# Mutating a minibinder against a GspH domain protein

A tryptophan sits in a loop beside the strand that this binder was modelled to pair with. The target is a general secretion pathway GspH domain-containing protein from Candidatus Bathyarchaeota. Nothing was tested at the bench: all structures and binding effects are model predictions.

Target sequence: MASEATTYFYTLLALGVIGLMITASFEAHAMDLRTASGKRELKGLLEAIASEGAELIALAEATDASSRVCLRLPGTLGNIRWWARLASDSTGAWVEGGLGDPWEGRPELRVELPWNVSVSGTYEGGVGTLSLSCSRQGSDIMLILGKWEAG

Starting binder: SDEARRRSGWSLAFEDPSPGRRLVYLEFGGPISAESFERSIRYFEKALAAGKASPLMEAALELLAAQASEEERPRARDIYDRVRRAQ

A model of the two together, with the target as the first chain:
């Protein structure tokens, strides 16, 4: 029969192992929740950028006006940085973005723009204030995403 | 706020009070054609009917009315007033 000291030892080790497993499981679930929340918020930010872009494009088509707006958006999503970029191909234009660094080049989400217009530019969350500029170049409309700069 | 609003000739700058707080600058490149005026009116009428009045729309209409001909100005003013009331 094992001694009472030996039994205590194994009991303490077992409780320690269980505690570590519970802690690791909680940390994993907490990380999953932050990532899911970050993606949900990212979609909202990309939709806001797309909505603003769409309004500026429609205004430029209708009135021939050039426009420039800035938006104050959160710099991080649940402690994770984010980025957005305007992109296009032969079928259309969209706002794309992701969590983390933009130079990794892997968008996680995209939101379509309903126009086939010239687009360009990237914005890093928290690096200055977001700017959208829309102008007409001949018969073409150009939308540019970037950082707001005075002047 | 009206004090944050500035207009000169073919341009207008203002601070939009909408959520997310934005600085807006609008500019025409020159006189607006009759064709562009008609397109603009149709666009704003559709947007207003859809309940989409906004400070950007109000600013664009202010600039449009300032550039409109004597004949066209009442139409732009009517829509402008309706957009202001819908906000």
């Amino acid at each position: 029969m094992a001694s009472e000291a030996t039994t205590y030892f194994y009991t303490l080790l077992a409780l320690g192992v269980i505690g570590l497993m519970i802690t690791a499981s909680f940390e994993a679930h907490a990380m999953d929740l932050r990532t899911a929340s970050g993606k949900r918020e990212l979609k909202g930010l990309l939709e806001a950028i797309a909505s603003e872009g769409a309004e500026l494009i429609a205004l430029a088509e209708a009135t021939d006006a050039s426009s420039r707006v800035c938006l104050r958006l959160p710099g991080t999503l649940g402690n994770i940085r984010w980025w957005a970029r305007l992109a296009s191909d032969s079928t259309g234009a969209w706002v794309e973005g992701g969590l983390g660094d933009p130079w990794e080049g892997r968008p996680e989400l995209r939101v379509e723009l309903p126009w086939n217009v010239s687009v360009s530019g990237t914005y890093e969350g928290g690096v200055g204030t977001l700017s959208l500029s829309c102008s007409r170049q001949g018969s073409d409309i150009m939308l540019i995403l970037g950082k707001w700069e005075a002047g | 706020s009206d004090e944050a609003r500035r207009r000169s000739g073919w341009s207008l700058a203002f601070e939009d009070p909408s959520p997310g707080r934005r600085l807006v600058y609008l500019e025409f490149g020159g006189p607006i054609s009759a064709e562009s005026f008609e397109r603009s009116i149709r666009y704003f009428e559709k947007a207003l009917a859809a309940g989409k009045a906004s400070p950007l729309m109000e600013a664009a209409l202010e600039l449009l009315a300032a550039q409109a001909s004597e004949e066209e100005r009442p139409r732009a003013r009517d829509i402008y007033d309706r957009v202001r009331r819908a906000q």

At the start, the binder's second strand ran along target Ser66 to Cys70, with binder Leu23 against that tryptophan, Trp148. The binder's first two helices covered the target helix around Leu59 and Ala62.

## Step 1: F28I+R39Y

F28I+R39Y, predicted call: much worse. Binder Phe28 had rested on target Thr63 and Ala65, while binder Arg39 bonded to target Asp64 and the Glu61 backbone. The mutant could not be placed reliably, so neither mutation could be singled out.

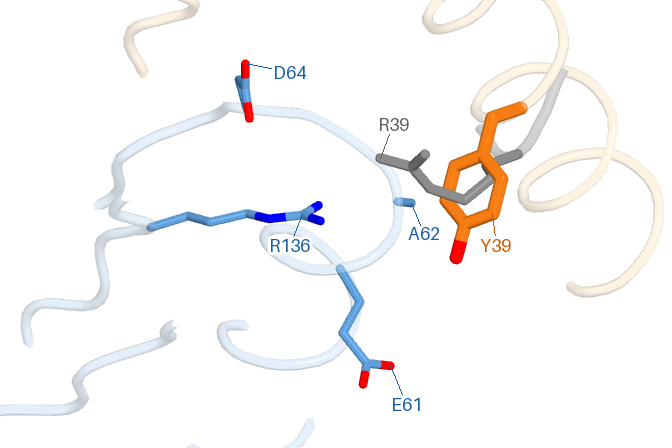
R39Y near target Glu61, Ala62, Asp64 and Arg136, with the old side chain gray, the new one orange and target residues blue. The close-ups each come from a single predicted structure, whose polar contacts are dashed; some don't hold up in repeat predictions, and the text doesn't count them.

## Step 2: F28L+A60M

Predicted binding after F28L+A60M improved. Binder Leu28 kept target Ala65 but gave up Thr63. In the binder's second helix, Met60 reached beyond target Leu59 to Thr63 and Ala65, plausibly filling space that alanine could not. This pair became the baseline.

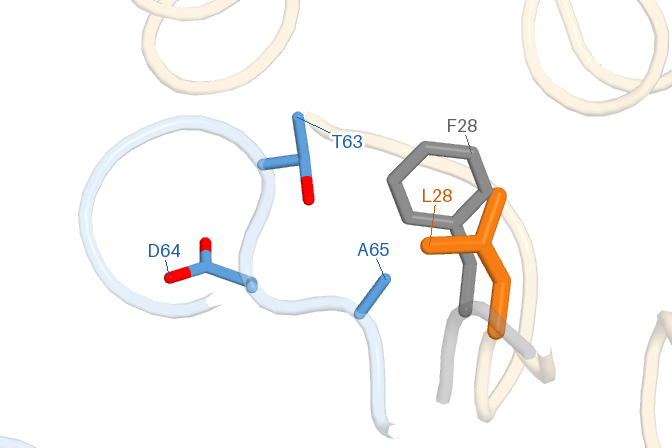
F28L beside target Thr63, Asp64 and Ala65.

## Step 3: L23P+Y43F

L23P+Y43F was likely a large setback in predicted binding. Binder Pro23 still met target Cys70 and Trp148, and binder Phe43 still met target Ala58 and Ala62, but the pose shifted. Proline lacks a backbone NH and suits strands poorly, making it my suspect.

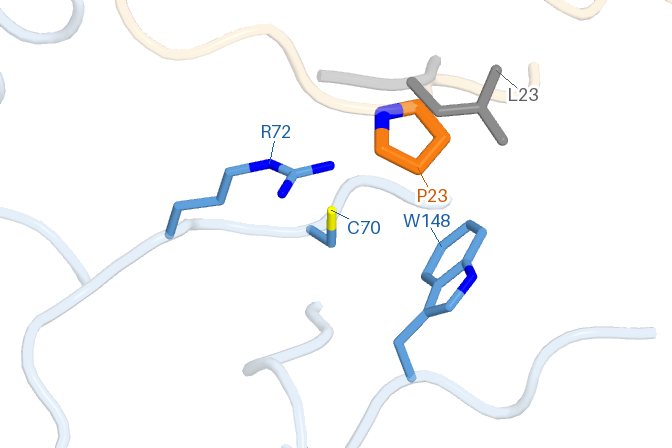
L23P near target Cys70, Arg72 and Trp148, with the old binder laid onto the new pose.

## Step 4: S18R+R22Q+L56I

S18R+R22Q+L56I, predicted call: better. Binder loop residue 18, previously without a steady partner, formed a salt bridge with target Glu55. Binder Gln22 kept its backbone bond to target Cys70 and removed a positive charge near target Arg72. Binder Ile56 retained target Glu55 but lost Leu59. Better charge matching may explain the gain, and all three entered the baseline.

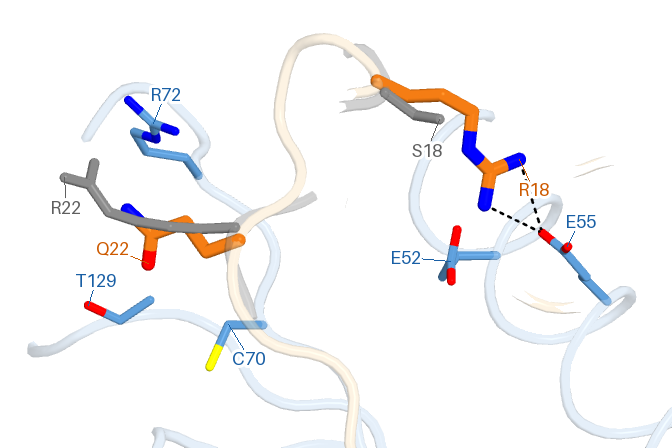
R22Q and S18R near target Glu52, Glu55, Cys70 and Arg72.

## Step 5: Y25E+S36R

Modelled binding after Y25E+S36R improved. Binder Tyr25 had offered a backbone bond to target Arg68; glutamate added a salt bridge and lay against both Arg68 and Trp148. In the binder's first helix, Arg36 traded serine's hydrogen bond to target Asp64 for one to the Thr63 backbone, while leaning on Asp64. Both were carried forward.

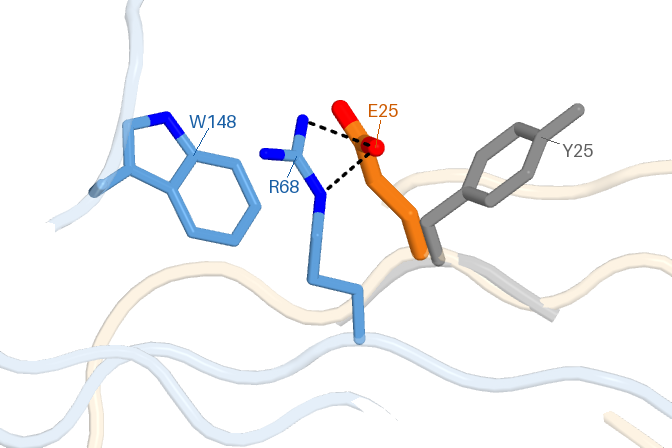
Y25E beside target Arg68 and Trp148.

## Step 6: L23F+K52R

L23F+K52R was likely a wash for predicted binding. Binder Phe23 met target Cys70 and Trp148 just as leucine had, and binder loop residue 52 had no steady partner either way. The baseline stayed.

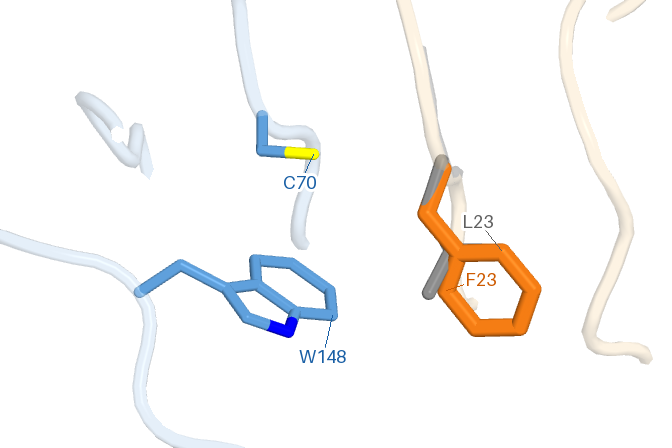
L23F beside target Cys70 and Trp148.

## Step 7: E3A+L23F

E3A+L23F, predicted call: no real difference. Binder residue 3 made no lasting contact, and Phe23 again reproduced leucine's interactions. Target Trp148 apparently accepted either hydrophobic neighbour, with no bonus for a ring.

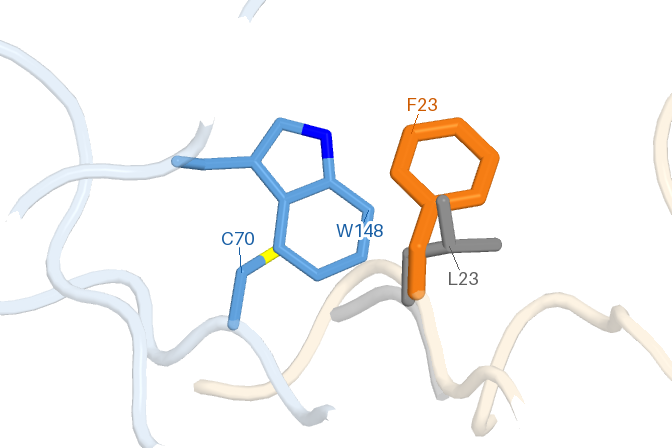
L23F with target Cys70 and Trp148.

## Step 8: Q22R+E27D

Computed binding after Q22R+E27D was about unchanged. Binder Arg22 touched target Cys70 but lost the backbone bond, while binder Asp27 preserved the one to target Ser66. This suggests Gln22 was not the main source of step 4's gain.

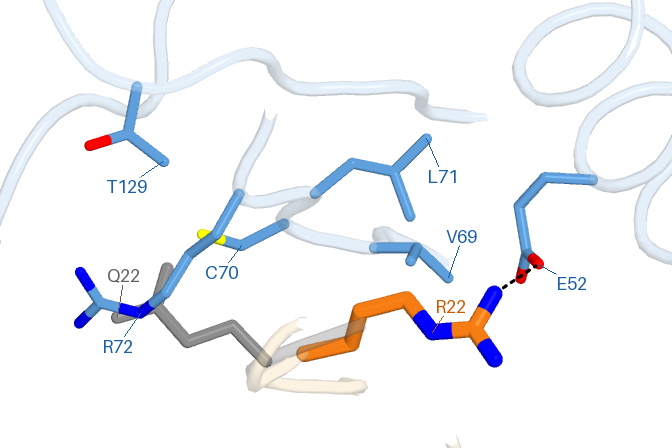
Q22R near target Cys70, Leu71 and Arg72.

## Step 9: G20A+R21K

G20A+R21K was likely a major setback in predicted binding. Binder Ala20 kept the backbone bond to target Arg72, and Lys21 bridged to target Glu55 as well as arginine's partner, Glu52. However, binder Arg18 lost target Glu55, and binder Leu23 lost target Cys70 and Trp148. Glycine allows backbone angles that alanine resists, so a strained loop may have disturbed the strand.

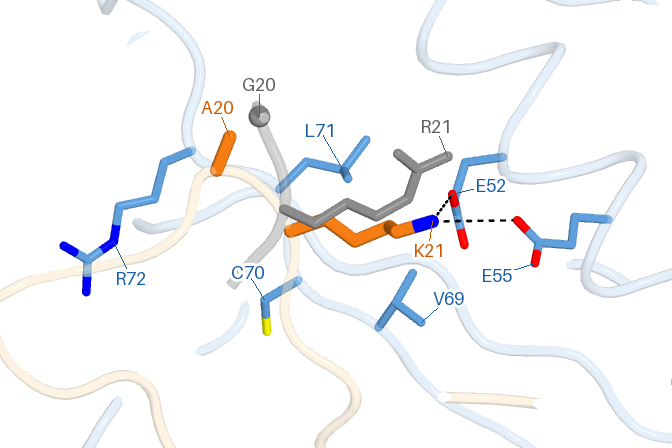
R21K and G20A near target Glu52, Glu55, Leu71 and Arg72.

## Step 10: E27S+F44S+I56V

E27S+F44S+I56V, predicted call: worse. Binder Ser27 held the backbone bond to target Ser66, and binder residue 56 only grazed the target before and after. The probable cost was in the binder's first helix, where Ser44 abandoned phenylalanine's hydrophobic contact with target Leu59 and Thr63.

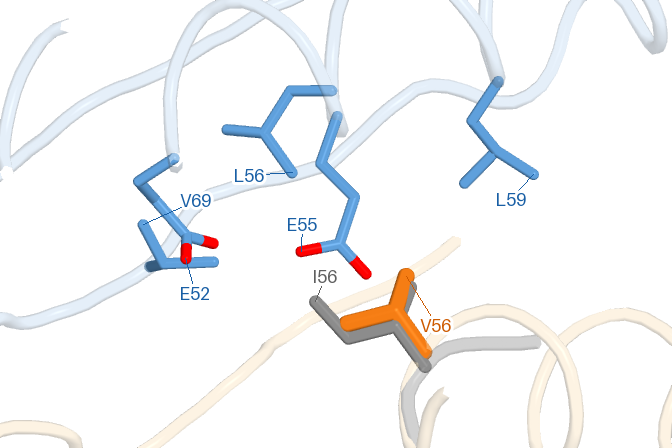
I56V near target Glu55, Leu56 and Leu59.

## Step 11: R18L+R21A+E25R

Predicted binding after R18L+R21A+E25R was reduced. The binder lost its salt bridges to target Glu55, Glu52 and Arg68, respectively, and binder Leu23 came away from target Cys70 and Trp148. Charge pairing seemed to matter, though the losses could not be separated.

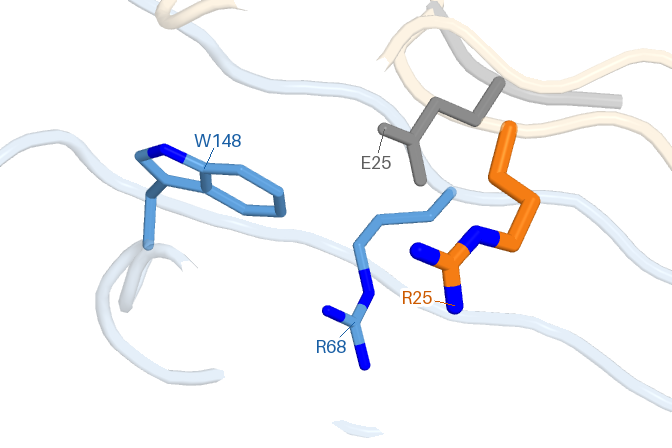
E25R beside target Arg68 and Trp148.

## Step 12: R18M+S54P

R18M+S54P was likely a large setback for modelled binding. Both binder loop positions had engaged target Glu55, Arg18 by a salt bridge and Ser54 by a hydrogen bond. Neither replacement could do so, probably leaving that carboxylate poorly satisfied; proline may also have distorted its loop.

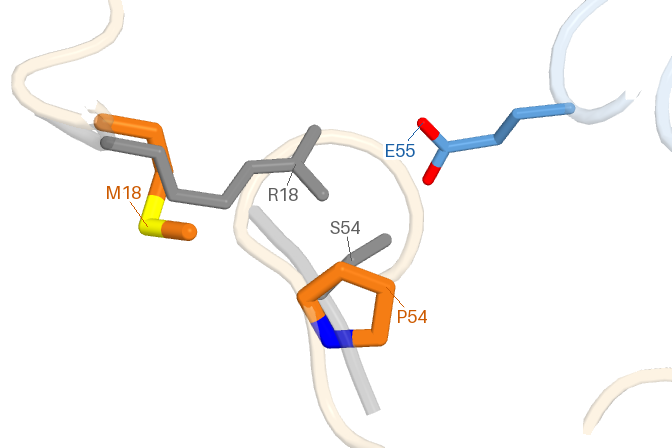
S54P and R18M around target Glu55.

## Step 13: R36V+Y80R

R36V+Y80R, predicted call: about the same. Binder Val36 swapped arginine's bond to the target Thr63 backbone for simple contact, while residue 80, in the binder's third helix, stayed uninvolved. Arg36 thus looked dispensable, hinting that Glu25 drove step 5.

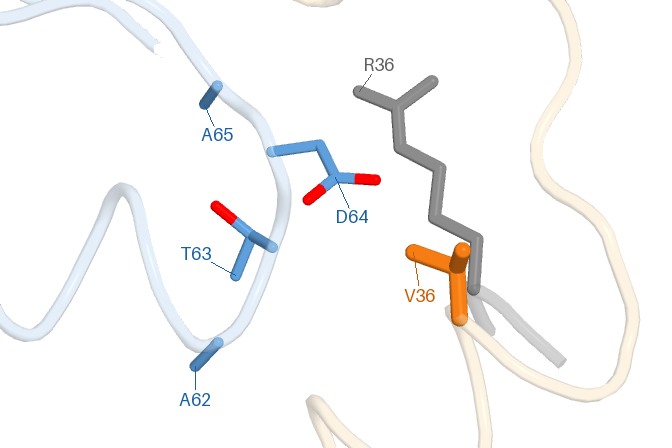
R36V near target Ala62, Thr63 and Asp64.

## Step 14: E25D+E27D+S40V

Modelled binding after E25D+E27D+S40V was sharply reduced. The shorter binder Asp25 kept the salt bridge but no longer lay against target Arg68 and Trp148. Binder Val40, lacking serine's hydroxyl, lost the bond to the target Ala62 backbone, and binder Arg39 let go of target Glu61. E27D still bonded to target Ser66 and had been tolerated in step 8, pointing to the other two mutations.

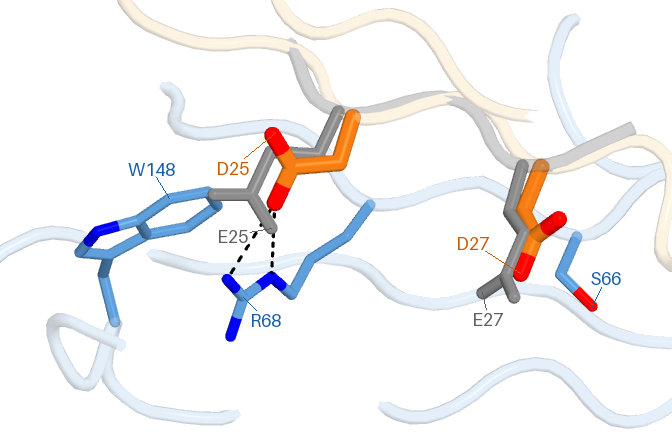
E25D and E27D near target Ser66, Arg68 and Trp148.

## Step 15: L28V+R39F

L28V+R39F was likely a wash in predicted binding. Binder Phe39 stayed against target Ala62 but gave up the backbone bonds and the Asp64 salt bridge, while binder Val28 gained contact with target Ala65. A new bond from binder Gln67 to target Asp64 may have compensated. Why this fared so differently from the similar step 1 was unclear.

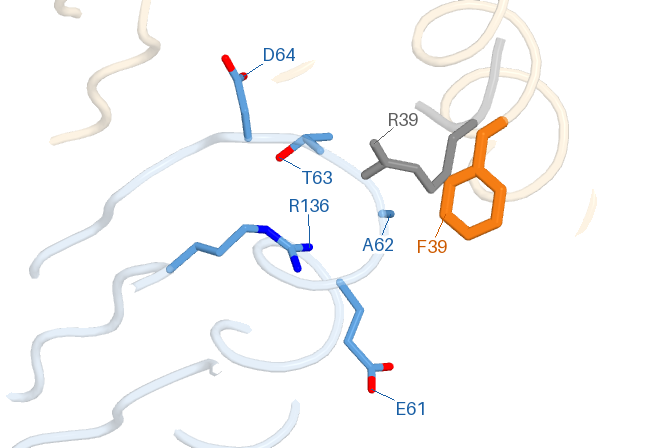
R39F near target Glu61, Ala62, Asp64 and Arg136.

## Step 16: E25A+R36Q

E25A+R36Q, predicted call: worse. Binder Gln36 preserved the bond to the target Thr63 backbone, but binder Ala25 lost the salt bridge to target Arg68 and the contact with Trp148. Since position 36 had tolerated valine, the missing glutamate was the likelier cause.

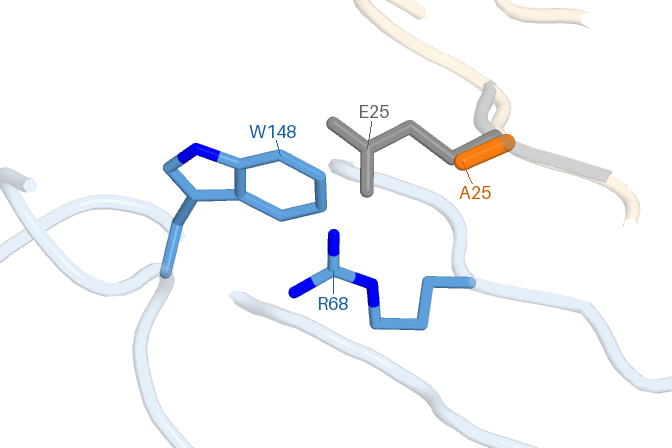
E25A beside target Arg68 and Trp148.

## Step 17: E25R+S40V

Computed binding after E25R+S40V was greatly reduced. Binder Arg25 put a positive charge beside target Arg68, and binder Val40 again lost the bond to target Ala62. E25R had accompanied a milder drop in step 11, so valine probably added to the damage, perhaps by crowding the target helix.

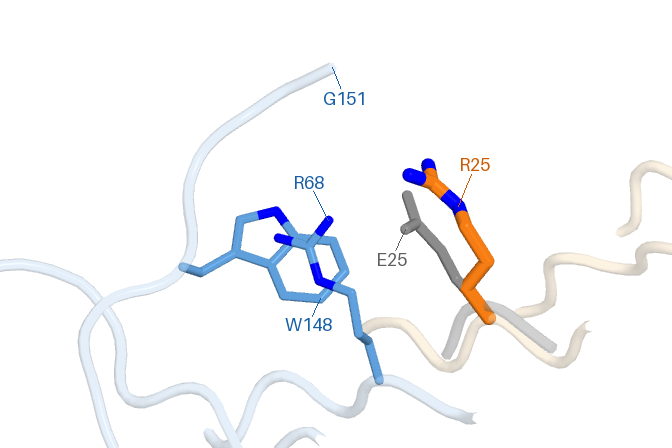
E25R near target Arg68, Trp148 and Gly151.

## Step 18: R18Y+R39K+S54R

R18Y+R39K+S54R was likely a setback for predicted binding. Binder Lys39 kept its bond to target Glu61 but lost the Asp64 salt bridge. Binder Tyr18 and Arg54 both gave up target Glu55, and Arg54's new bridge to target Glu52 apparently did not make up for it.

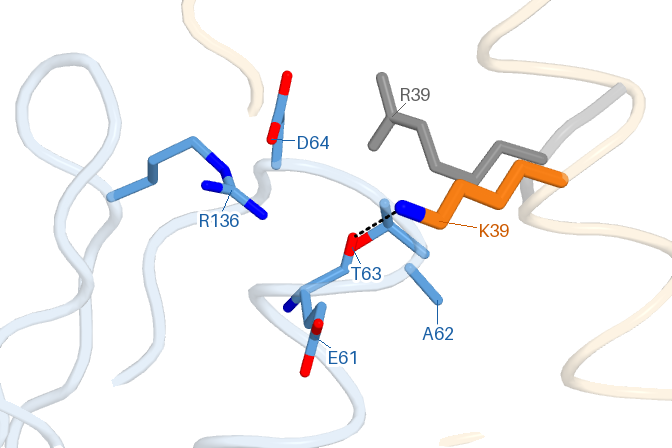
R39K near target Glu61, Ala62, Asp64 and Arg136.

## The final design

The best design was the step 5 baseline, carrying S18R+R22Q+Y25E+F28L+S36R+L56I+A60M. It was predicted to bind far better than the start, with a confidently modelled interface.

Final binder: SDEARRRSGWSLAFEDPRPGRQLVELELGGPISAERFERSIRYFEKALAAGKASPIMEAMLELLAAQASEEERPRARDIYDRVRRAQ

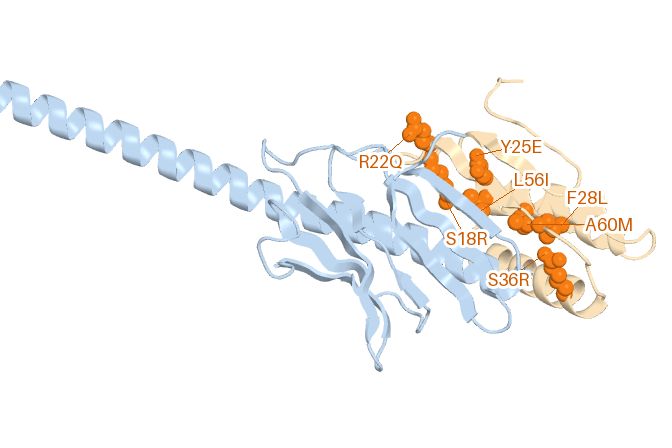
The final complex, with the target pale blue, the binder pale orange and side chains that differ from the start as orange spheres.

## What this target wants

Although no mutation was tried alone, the predictions favored a binder strand paired along target Ser66 to Cys70, with glutamate at binder position 25 for target Arg68, and leucine or phenylalanine at 23 for target Trp148. They favored Gly20 in the preceding binder loop, binder Arg18 and Ser54 facing target Glu55, and binder Arg21 facing target Glu52.

Against the target helix, they favored a small, polar binder Ser40 at target Ala62, with bulky binder Tyr43, Phe44 and Met60 around target Leu59. Binder positions 22, 27 and 36 looked more forgiving, while 28 and 39 gave mixed results.

Designs were predicted to suffer when they put proline in the binder strand, replaced Gly20, shortened or reversed the charge of Glu25, placed valine at 40, shrank Phe44, or left target Glu55 without its polar partners.